The target is the RNase H type-1 domain of the Gag-Pro-Pol polyprotein from sheep pulmonary adenomatosis virus.

Target sequence (residues unprefixed): IPEATLIFTDGSSNGTAALIINHQTYYAQTSFSSAQVVELFAVHQALLTVPTSFNLFTDSSYVVGALQMIETVPIIGTTSPEVLNLFTLIQQVLHCRQHPCFFGHIRAHSTLPGALVQGNHTADVLTKQVFF

Starting antibody Fv (heavy chain H:, light chain L:, each numbered sequentially): VH: EVQLVQSGAEVKKPGESLKISCKGSGYNFAYSYVGWVRQMPGKGLEWMGIIYPADSNTRYSPSFQGQVTISADKSISTAYLQWSSLKASDTAMYYCARQGTFVMRGNPFDYWGQGTLVTVSS VL: QSVLTQPPSVSGAPGQRVTISCTGSSSNIGAGNFVHWYQQLPGTAPKLLIYGNDDRASGVPDRFSGSKSGTSASLAITGLQSEDEADYYCQSWDNSTRSSVFGGGTKLTVL

The predicted pose of the binder on its target:
Amino acid sequence: IPEATLIFTDGSSNGTAALIINHQTYYAQTSFSSAQVVELFAVHQALLTVPTSFNLFTDSSYVVGALQMIETVPIIGTTSPEVLNLFTLIQQVLHCRQHPCFFGHIRAHSTLPGALVQGNHTADVLTKQVFF
Amino acid sequence: EVQLVQSGAEVKKPGESLKISCKGSGYNFAYSYVGWVRQMPGKGLEWMGIIYPADSNTRYSPSFQGQVTISADKSISTAYLQWSSLKASDTAMYYCARQGTFVMRGNPFDYWGQGTLVTVSS
Amino acid sequence: QSVLTQPPSVSGAPGQRVTISCTGSSSNIGAGNFVHWYQQLPGTAPKLLIYGNDDRASGVPDRFSGSKSGTSASLAITGLQSEDEADYYCQSWDNSTRSSVFGGGTKLTVL
Repeated sequence: IPEATLIFTDGSSNGTAALIINHQTYYAQTSFSSAQVVELFAVHQALLTVPTSFNLFTDSSYVVGALQMIETVPIIGTTSPEVLNLFTLIQQVLHCRQHPCFFGHIRAHSTLPGALVQGNHTADVLTKQVFF
Repeated sequence: EVQLVQSGAEVKKPGESLKISCKGSGYNFAYSYVGWVRQMPGKGLEWMGIIYPADSNTRYSPSFQGQVTISADKSISTAYLQWSSLKASDTAMYYCARQGTFVMRGNPFDYWGQGTLVTVSS
Repeated sequence: QSVLTQPPSVSGAPGQRVTISCTGSSSNIGAGNFVHWYQQLPGTAPKLLIYGNDDRASGVPDRFSGSKSGTSASLAITGLQSEDEADYYCQSWDNSTRSSVFGGGTKLTVL
């Protein structure tokens, strides 16, 4: 989305979530048990923190893949209550948002996140995407 | 204004159950962690655990896992700390505290309740 | 026992500078986790003083400052006043237990 806020998320198995908004890094300690779930929590927090249009990038193909299916597939198939509950919260926020948002998967250790942070935009390392 | 108001002091006997409360106001209660902190008489602060009220996800300190239950009812903006069977060693002041927003580096406990004194004696 | 080590007490005369240390390990402060400081006045709940190693909470005067280096953190109080007489606690996240940990507390006496 052109001129939209640039966001990156990251999650750690030690329970730390990171949210990078327009070159500013924010951290939160969470109660969640895996890196993937912690990163999903960071996505939830991004939706709450940035009410306007944004482009969010993550190195988690799981997160972007789940978001691609969030409006078309019932959440009944998940194996984790943490995942089920977070998806429900994300669905609720997406339903109520006034502005569009984009989610893209970027390979880990790519130089593209640095270019995106510096205002350069290239899509050649983007492996999955979804718009809302 | 952000406020955390705790339930009143309790005097109990060993073996009794207890549930104390912490009501938050002035912010979106569901989307901020609530933590519980114990302070034994004349001692320091001990982190007991946290809860995310939106989904009731909880994490306990290893020292308190299985000893207490942390819960929340987001519809009434209230968090709870509960014992099924009190011991004399549970005599302490108990604080609830809110974790700061994502933009406060490291999300500290930025607002605290007034404390609930629990006395357990035979 | 506290995972973070603080001196049990410190003292200073009015107008002087004091420091309070908080020593952790490679699993908490040494892992790069933030340090927060809380002031507890006698008979009251704790209050946030410093967060994110060196940021002052709202309403905290600039004579309070925080720093972090390696596995340790420090709270400095300059221009000491009688109302600074309180207990001070440091806090950080511990990666090994995936829990928050407090220091044992430091009683500040203003002479």

Every structure and outcome here is a computational prediction, and none has been confirmed by experiment.

## Variant 1: H:A54G + H:N57S

H:A54 rests against L89, while H:N57 touches F32 and hydrogen-bonds to S31 and E82. What happens when both shrink?

Predicted affinity falls sharply, and the starting design remains the template on which the next variant is built. No reliable binding pose emerges, so contacts cannot explain the drop.

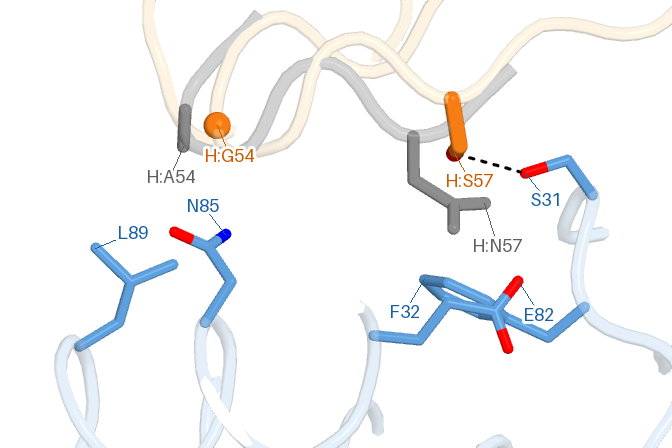
H:A54G + H:N57S near S31, F32, E82 and L89, with old side chains gray, new ones orange and target residues blue. The close-ups each come from a single predicted structure, whose polar contacts are dashed; a bond that most other predictions lack is treated as absent in the text.

## Variant 2: H:D55V + H:V103L

H:D55 lies against N85 and L89, and H:V103 against Y26. How does a more hydrophobic pair fare?

It ranks better and becomes the template. H:V55 meets F32 and N85, while H:L103 keeps Y26 and reaches T49, although H:Y52 loses its bond to H44. Removing a charge beside nonpolar residues may help, as may leucine's longer reach, but their effects cannot be separated.

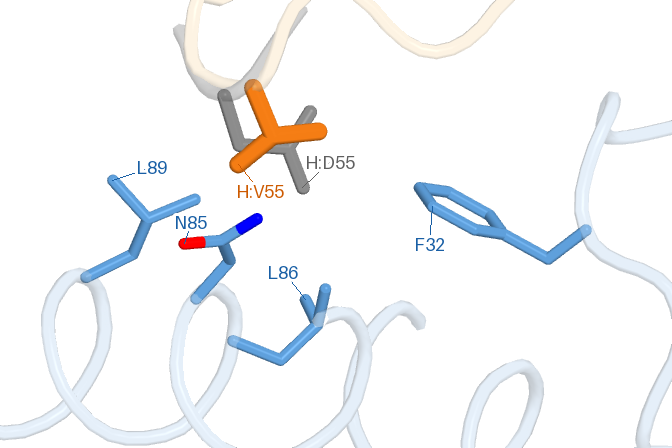
H:D55V among F32, N85, L86 and L89.

## Variant 3: H:L103F

In CDR-H3, H:L103 touches Y26 and T49. Does an aromatic ring here make a difference?

Predicted affinity hardly moves, and the template stays. Phenylalanine finds the same partners, suggesting that its extra bulk has little more to engage.

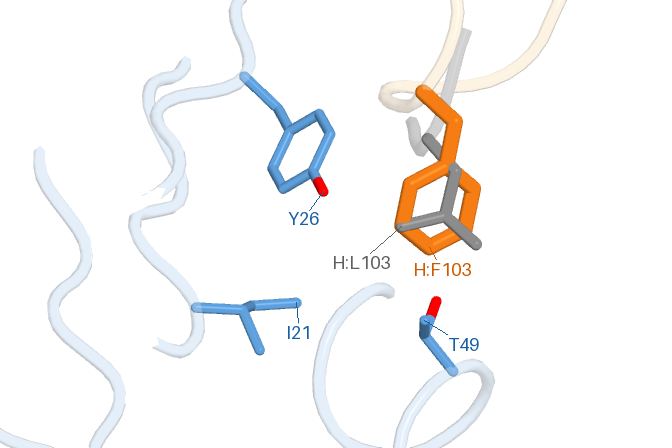
H:L103F beside I21, Y26 and T49.

## Variant 4: H:I50R + H:L103I

H:I50 only grazes S31, and H:L103 spans Y26 and T49. What if the first becomes charged and the second branches closer to the backbone?

The ranking is about the same, so neither substitution is kept. H:R50 hydrogen-bonds to S31 and the Q29 backbone, but H:I103 loses T49, and H:Y33 gives up a bond to S31. Gains and losses may cancel.

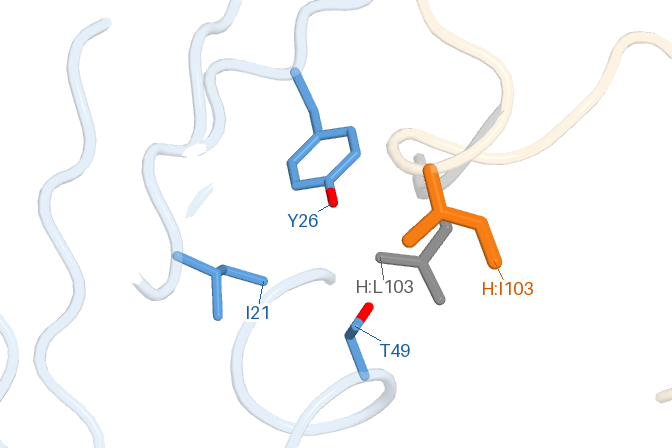
H:L103I with I21, Y26 and T49.

## Variant 5: H:R105P

H:R105 brushes T25, Y26 and Y27. How does CDR-H3 respond to a rigid proline in its place?

Predicted affinity is essentially unchanged, as is the template. Proline just skims Y27, so arginine's faint contacts probably contribute little.

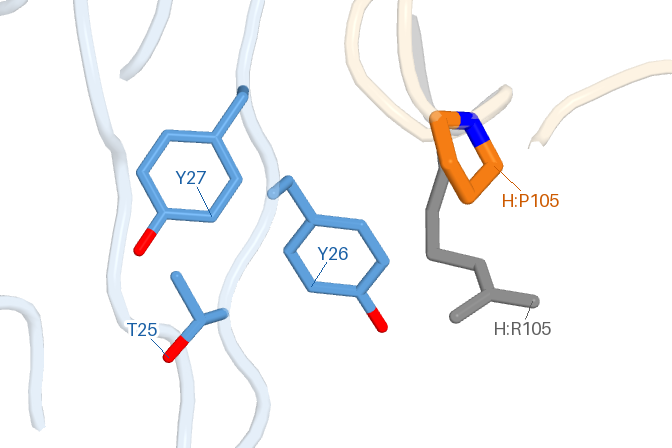
H:R105P alongside T25, Y26 and Y27.

## Variant 6: H:N57S + H:F102L

H:N57 bonds to S31 and E82. H:F102 nestles among the strand residues A17, A18, L19, Y26, Y27 and A28 and the helix residues F41 and Q45. What do smaller side chains do at these sites?

The variant ranks about level with the template and is set aside. H:S57 keeps the S31 bond but not the one to E82, and H:L102 retains L19, Y26 and A28. These may be the part of the hydrophobic patch that matters most.

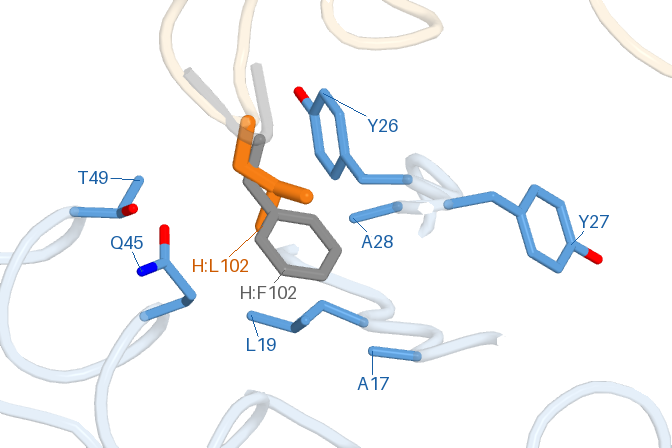
H:F102L amid A17, L19, Y26, A28 and Q45.

## Variant 7: H:T58L + L:W93I

H:T58 scarcely reaches S31, whereas L:W93 leans on Q29 and hydrogen-bonds to it. What follows when both become aliphatic?

The variant ranks far worse and is dropped. Its pose is too uncertain to read. Losing tryptophan's hold on Q29 is a plausible cause, though H:T58L could share the blame.

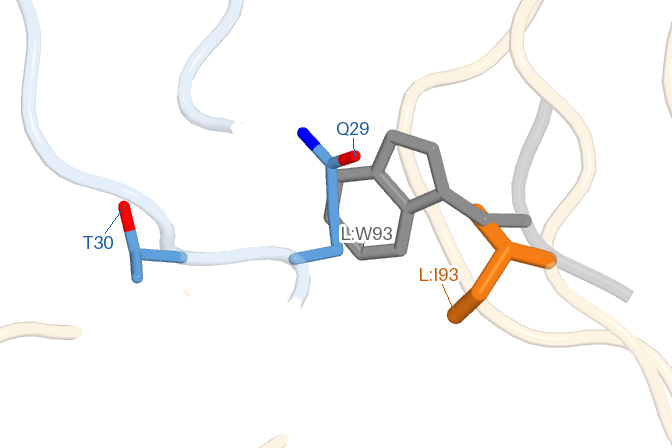
L:W93I next to Q29 and T30.

## Variant 8: H:N57H + H:F102Y

H:N57 bonds to S31 and E82, and H:F102 covers the patch around L19, Y26 and A28. What comes of adding a ring to one and a hydroxyl to the other?

Predicted affinity holds roughly steady, leaving the template in place. H:H57 bonds to S31 but merely touches E82. H:Y102 gains I21 and a bond to T49 while losing contacts that include A17 and F41, apparently an even trade.

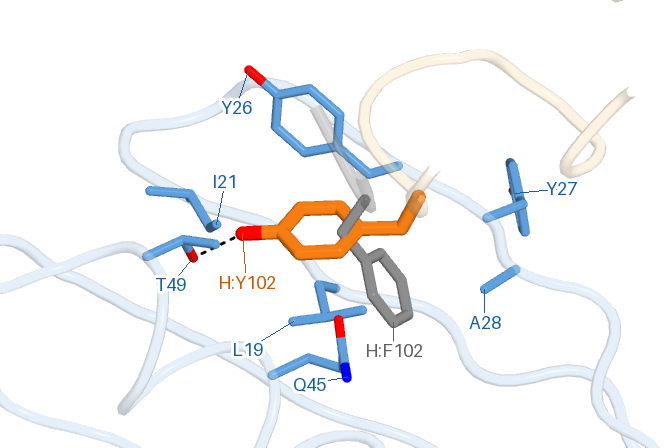
H:F102Y among L19, I21, Y26, A28, Q45 and T49.

## Variant 9: H:L103T + L:W93S

H:L103 sits against Y26 and T49, and L:W93 against Q29. How do small polar residues compare?

Together they are expected to hurt, and neither is carried forward. There is no dependable pose to inspect, but either substitution could remove useful packing surface.

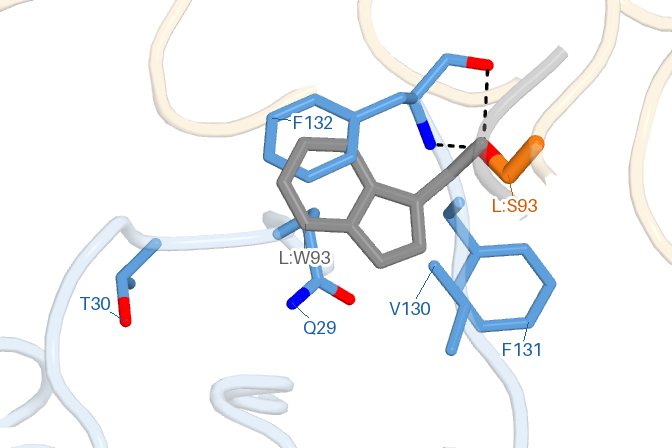
L:W93S with Q29, T30, V130, F131 and F132.

## Variant 10: L:W93Y

L:W93 offers Q29 both a broad ring and a hydrogen bond. What does a different aromatic residue do?

Predicted affinity is lower, so tryptophan stays. Tyrosine still touches Q29 but bonds to the N14 backbone instead. This lone substitution suggests that the indole's size or its bond to Q29 matters.

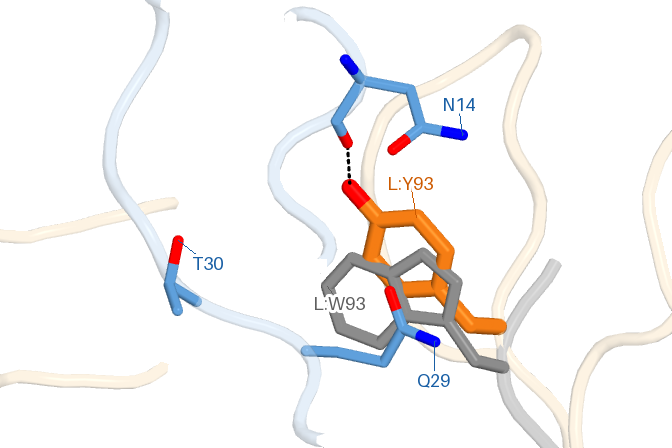
L:W93Y near N14, Q29 and T30.

## Variant 11: H:V55Y + H:N107M

H:V55 contacts F32 and N85, while H:N107 touches A28 and bonds to the Q29 backbone. Where do larger side chains take the ranking?

The variant ranks worse, and the template stands. H:Y55 adds E82 and L86, while H:M107 keeps A28 without the hydrogen bond. That lost bond, or crowding by tyrosine, may outweigh the added contact.

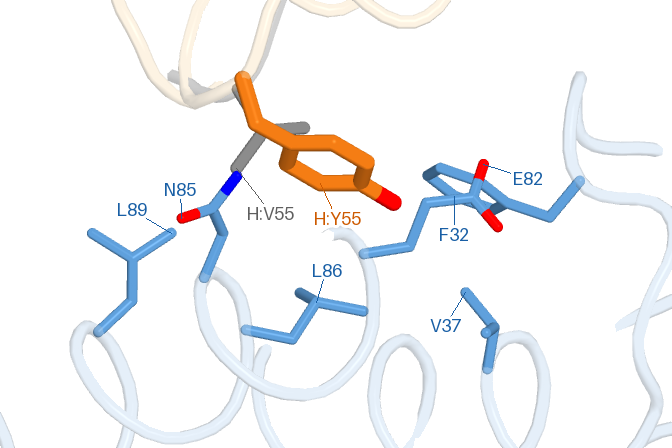
H:V55Y beside F32, E82, N85 and L86.

## Variant 12: H:Y52L + L:F34V

H:Y52 rests on F41 and bonds to Q45, and L:F34 meets Y27. What if both rings give way to aliphatic groups?

Predicted affinity falls, and both substitutions are discarded. The complex cannot be modelled with confidence. Leucine's inability to bond to Q45 is one possible reason, and reduced contact with Y27 is another.

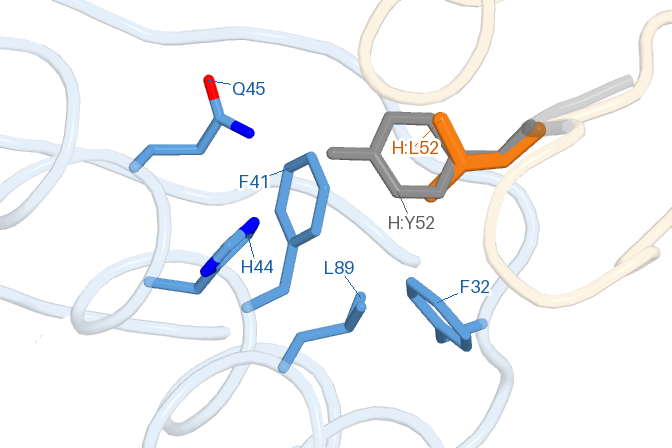
H:Y52L with F32, F41, H44 and Q45.

## Variant 13: H:A54G

H:A54 touches L89. What is the effect of removing just its methyl group?

Predicted affinity rises slightly, making this the template. Glycine has only glancing contact with N85 and L89, but H:Y52 regains its bond to H44 and H:V55 reaches L86. CDR-H2 may settle more closely in this setting, though that leaves the result of variant 1 unexplained.

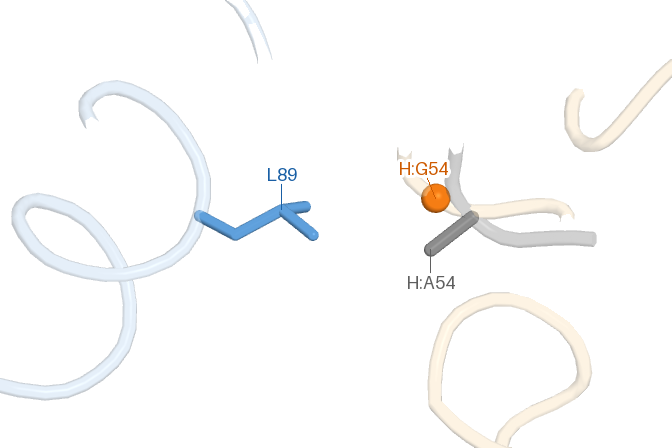
H:A54G next to L89.

## Variant 14: H:N57S + L:F34Y

H:N57 bonds to S31 and E82 and touches F32, while L:F34 now has no stable target contact. How does a hydroxyl at each position fare?

The pair ranks slightly better and joins the template. H:S57 keeps both bonds and F32, and L:Y34 finds no lasting partner, so the contacts do not explain the gain. Both substitutions from variant 1 are now present, suggesting that their effect depends on the surrounding sequence.

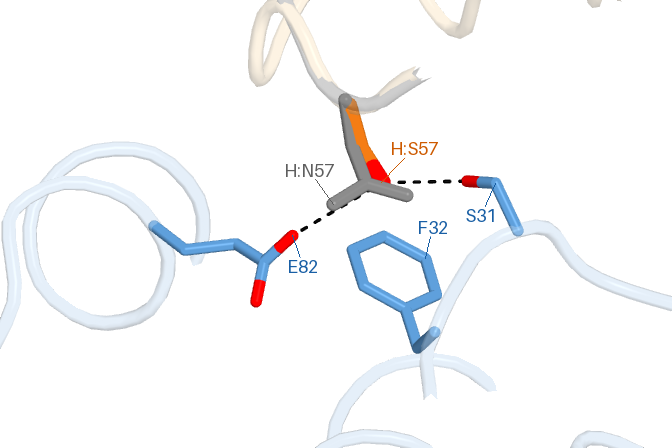
H:N57S near S31, F32 and E82.

## Variant 15: H:M104L + L:S99A

Neither H:M104 nor L:S99 consistently touches the target. Does changing them matter?

The ranking barely shifts, and the template is retained. The new residues also lack steady contacts, which probably explains the indifference despite some rearrangement elsewhere.

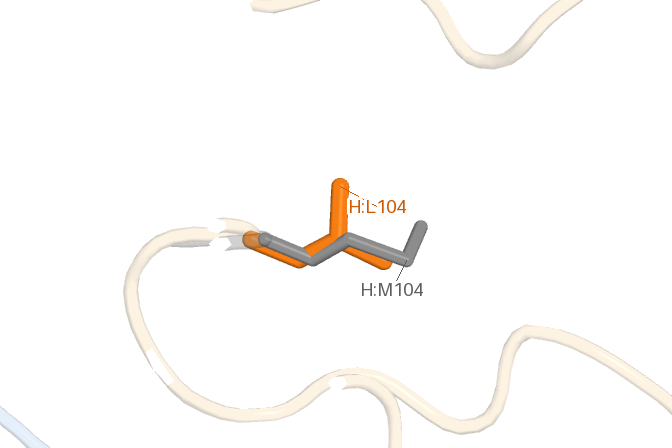
H:M104L, with no target residue close enough to draw.

## Variant 16: H:Y33S + H:S57N

H:Y33 lies against T30, S31 and F41 and bonds to both the backbone and side chain of S31. H:S57 bonds to S31 and E82. What happens when the tyrosine shrinks and asparagine returns?

Predicted affinity is far lower, and the variant is dropped. H:S33 has no stable contact, and H:Y52 loses F41 and H44. H:N57 preserves both bonds, so the missing tyrosine is the likelier cause, though it is not tested alone.

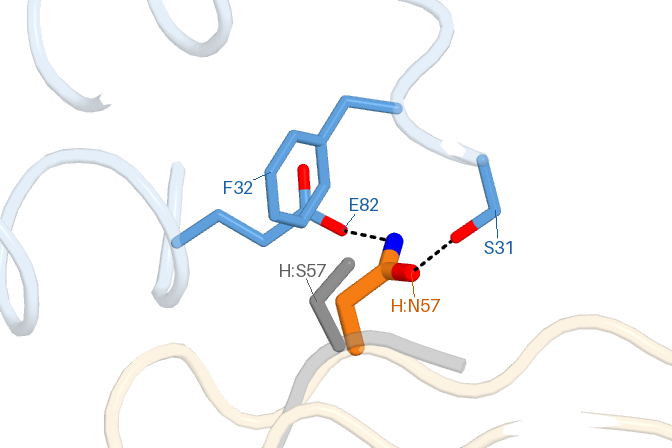
H:S57N beside S31, F32 and E82.

## What the target wants

The best design is variant 14, carrying H:A54G + H:D55V + H:N57S + H:V103L + L:F34Y. It ranks far better than the start, and its predicted interface is moderately confident.

Final sequence: VH: EVQLVQSGAEVKKPGESLKISCKGSGYNFAYSYVGWVRQMPGKGLEWMGIIYPGVSSTRYSPSFQGQVTISADKSISTAYLQWSSLKASDTAMYYCARQGTFLMRGNPFDYWGQGTLVTVSS VL: QSVLTQPPSVSGAPGQRVTISCTGSSSNIGAGNYVHWYQQLPGTAPKLLIYGNDDRASGVPDRFSGSKSGTSASLAITGLQSEDEADYYCQSWDNSTRSSVFGGGTKLTVL

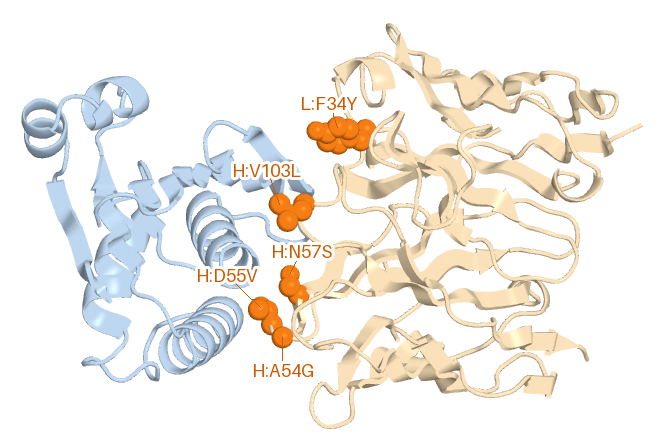
The final complex, with the target pale blue, the binder pale orange and side chains that differ from the start as orange spheres.

The predictions favor aromatic anchors that also hydrogen-bond: H:Y33 at S31, H:Y52 at H44 and Q45, and L:W93 at Q29. The patch around L19, Y26 and A28 suits hydrophobic residues at H:102 and H:103, with some latitude in shape. In CDR-H2, the preferred combination is compact: glycine at H:54, valine at H:55 against F32 and L86, and a small polar residue at H:57 for S31 and E82.

The predictions disfavor replacing L:W93, even with tyrosine. Shrinking H:Y33 or H:Y52, enlarging H:V55 and removing the amide of H:N107 also look risky, although that evidence comes from paired substitutions. Added contacts alone do not reliably raise predicted affinity.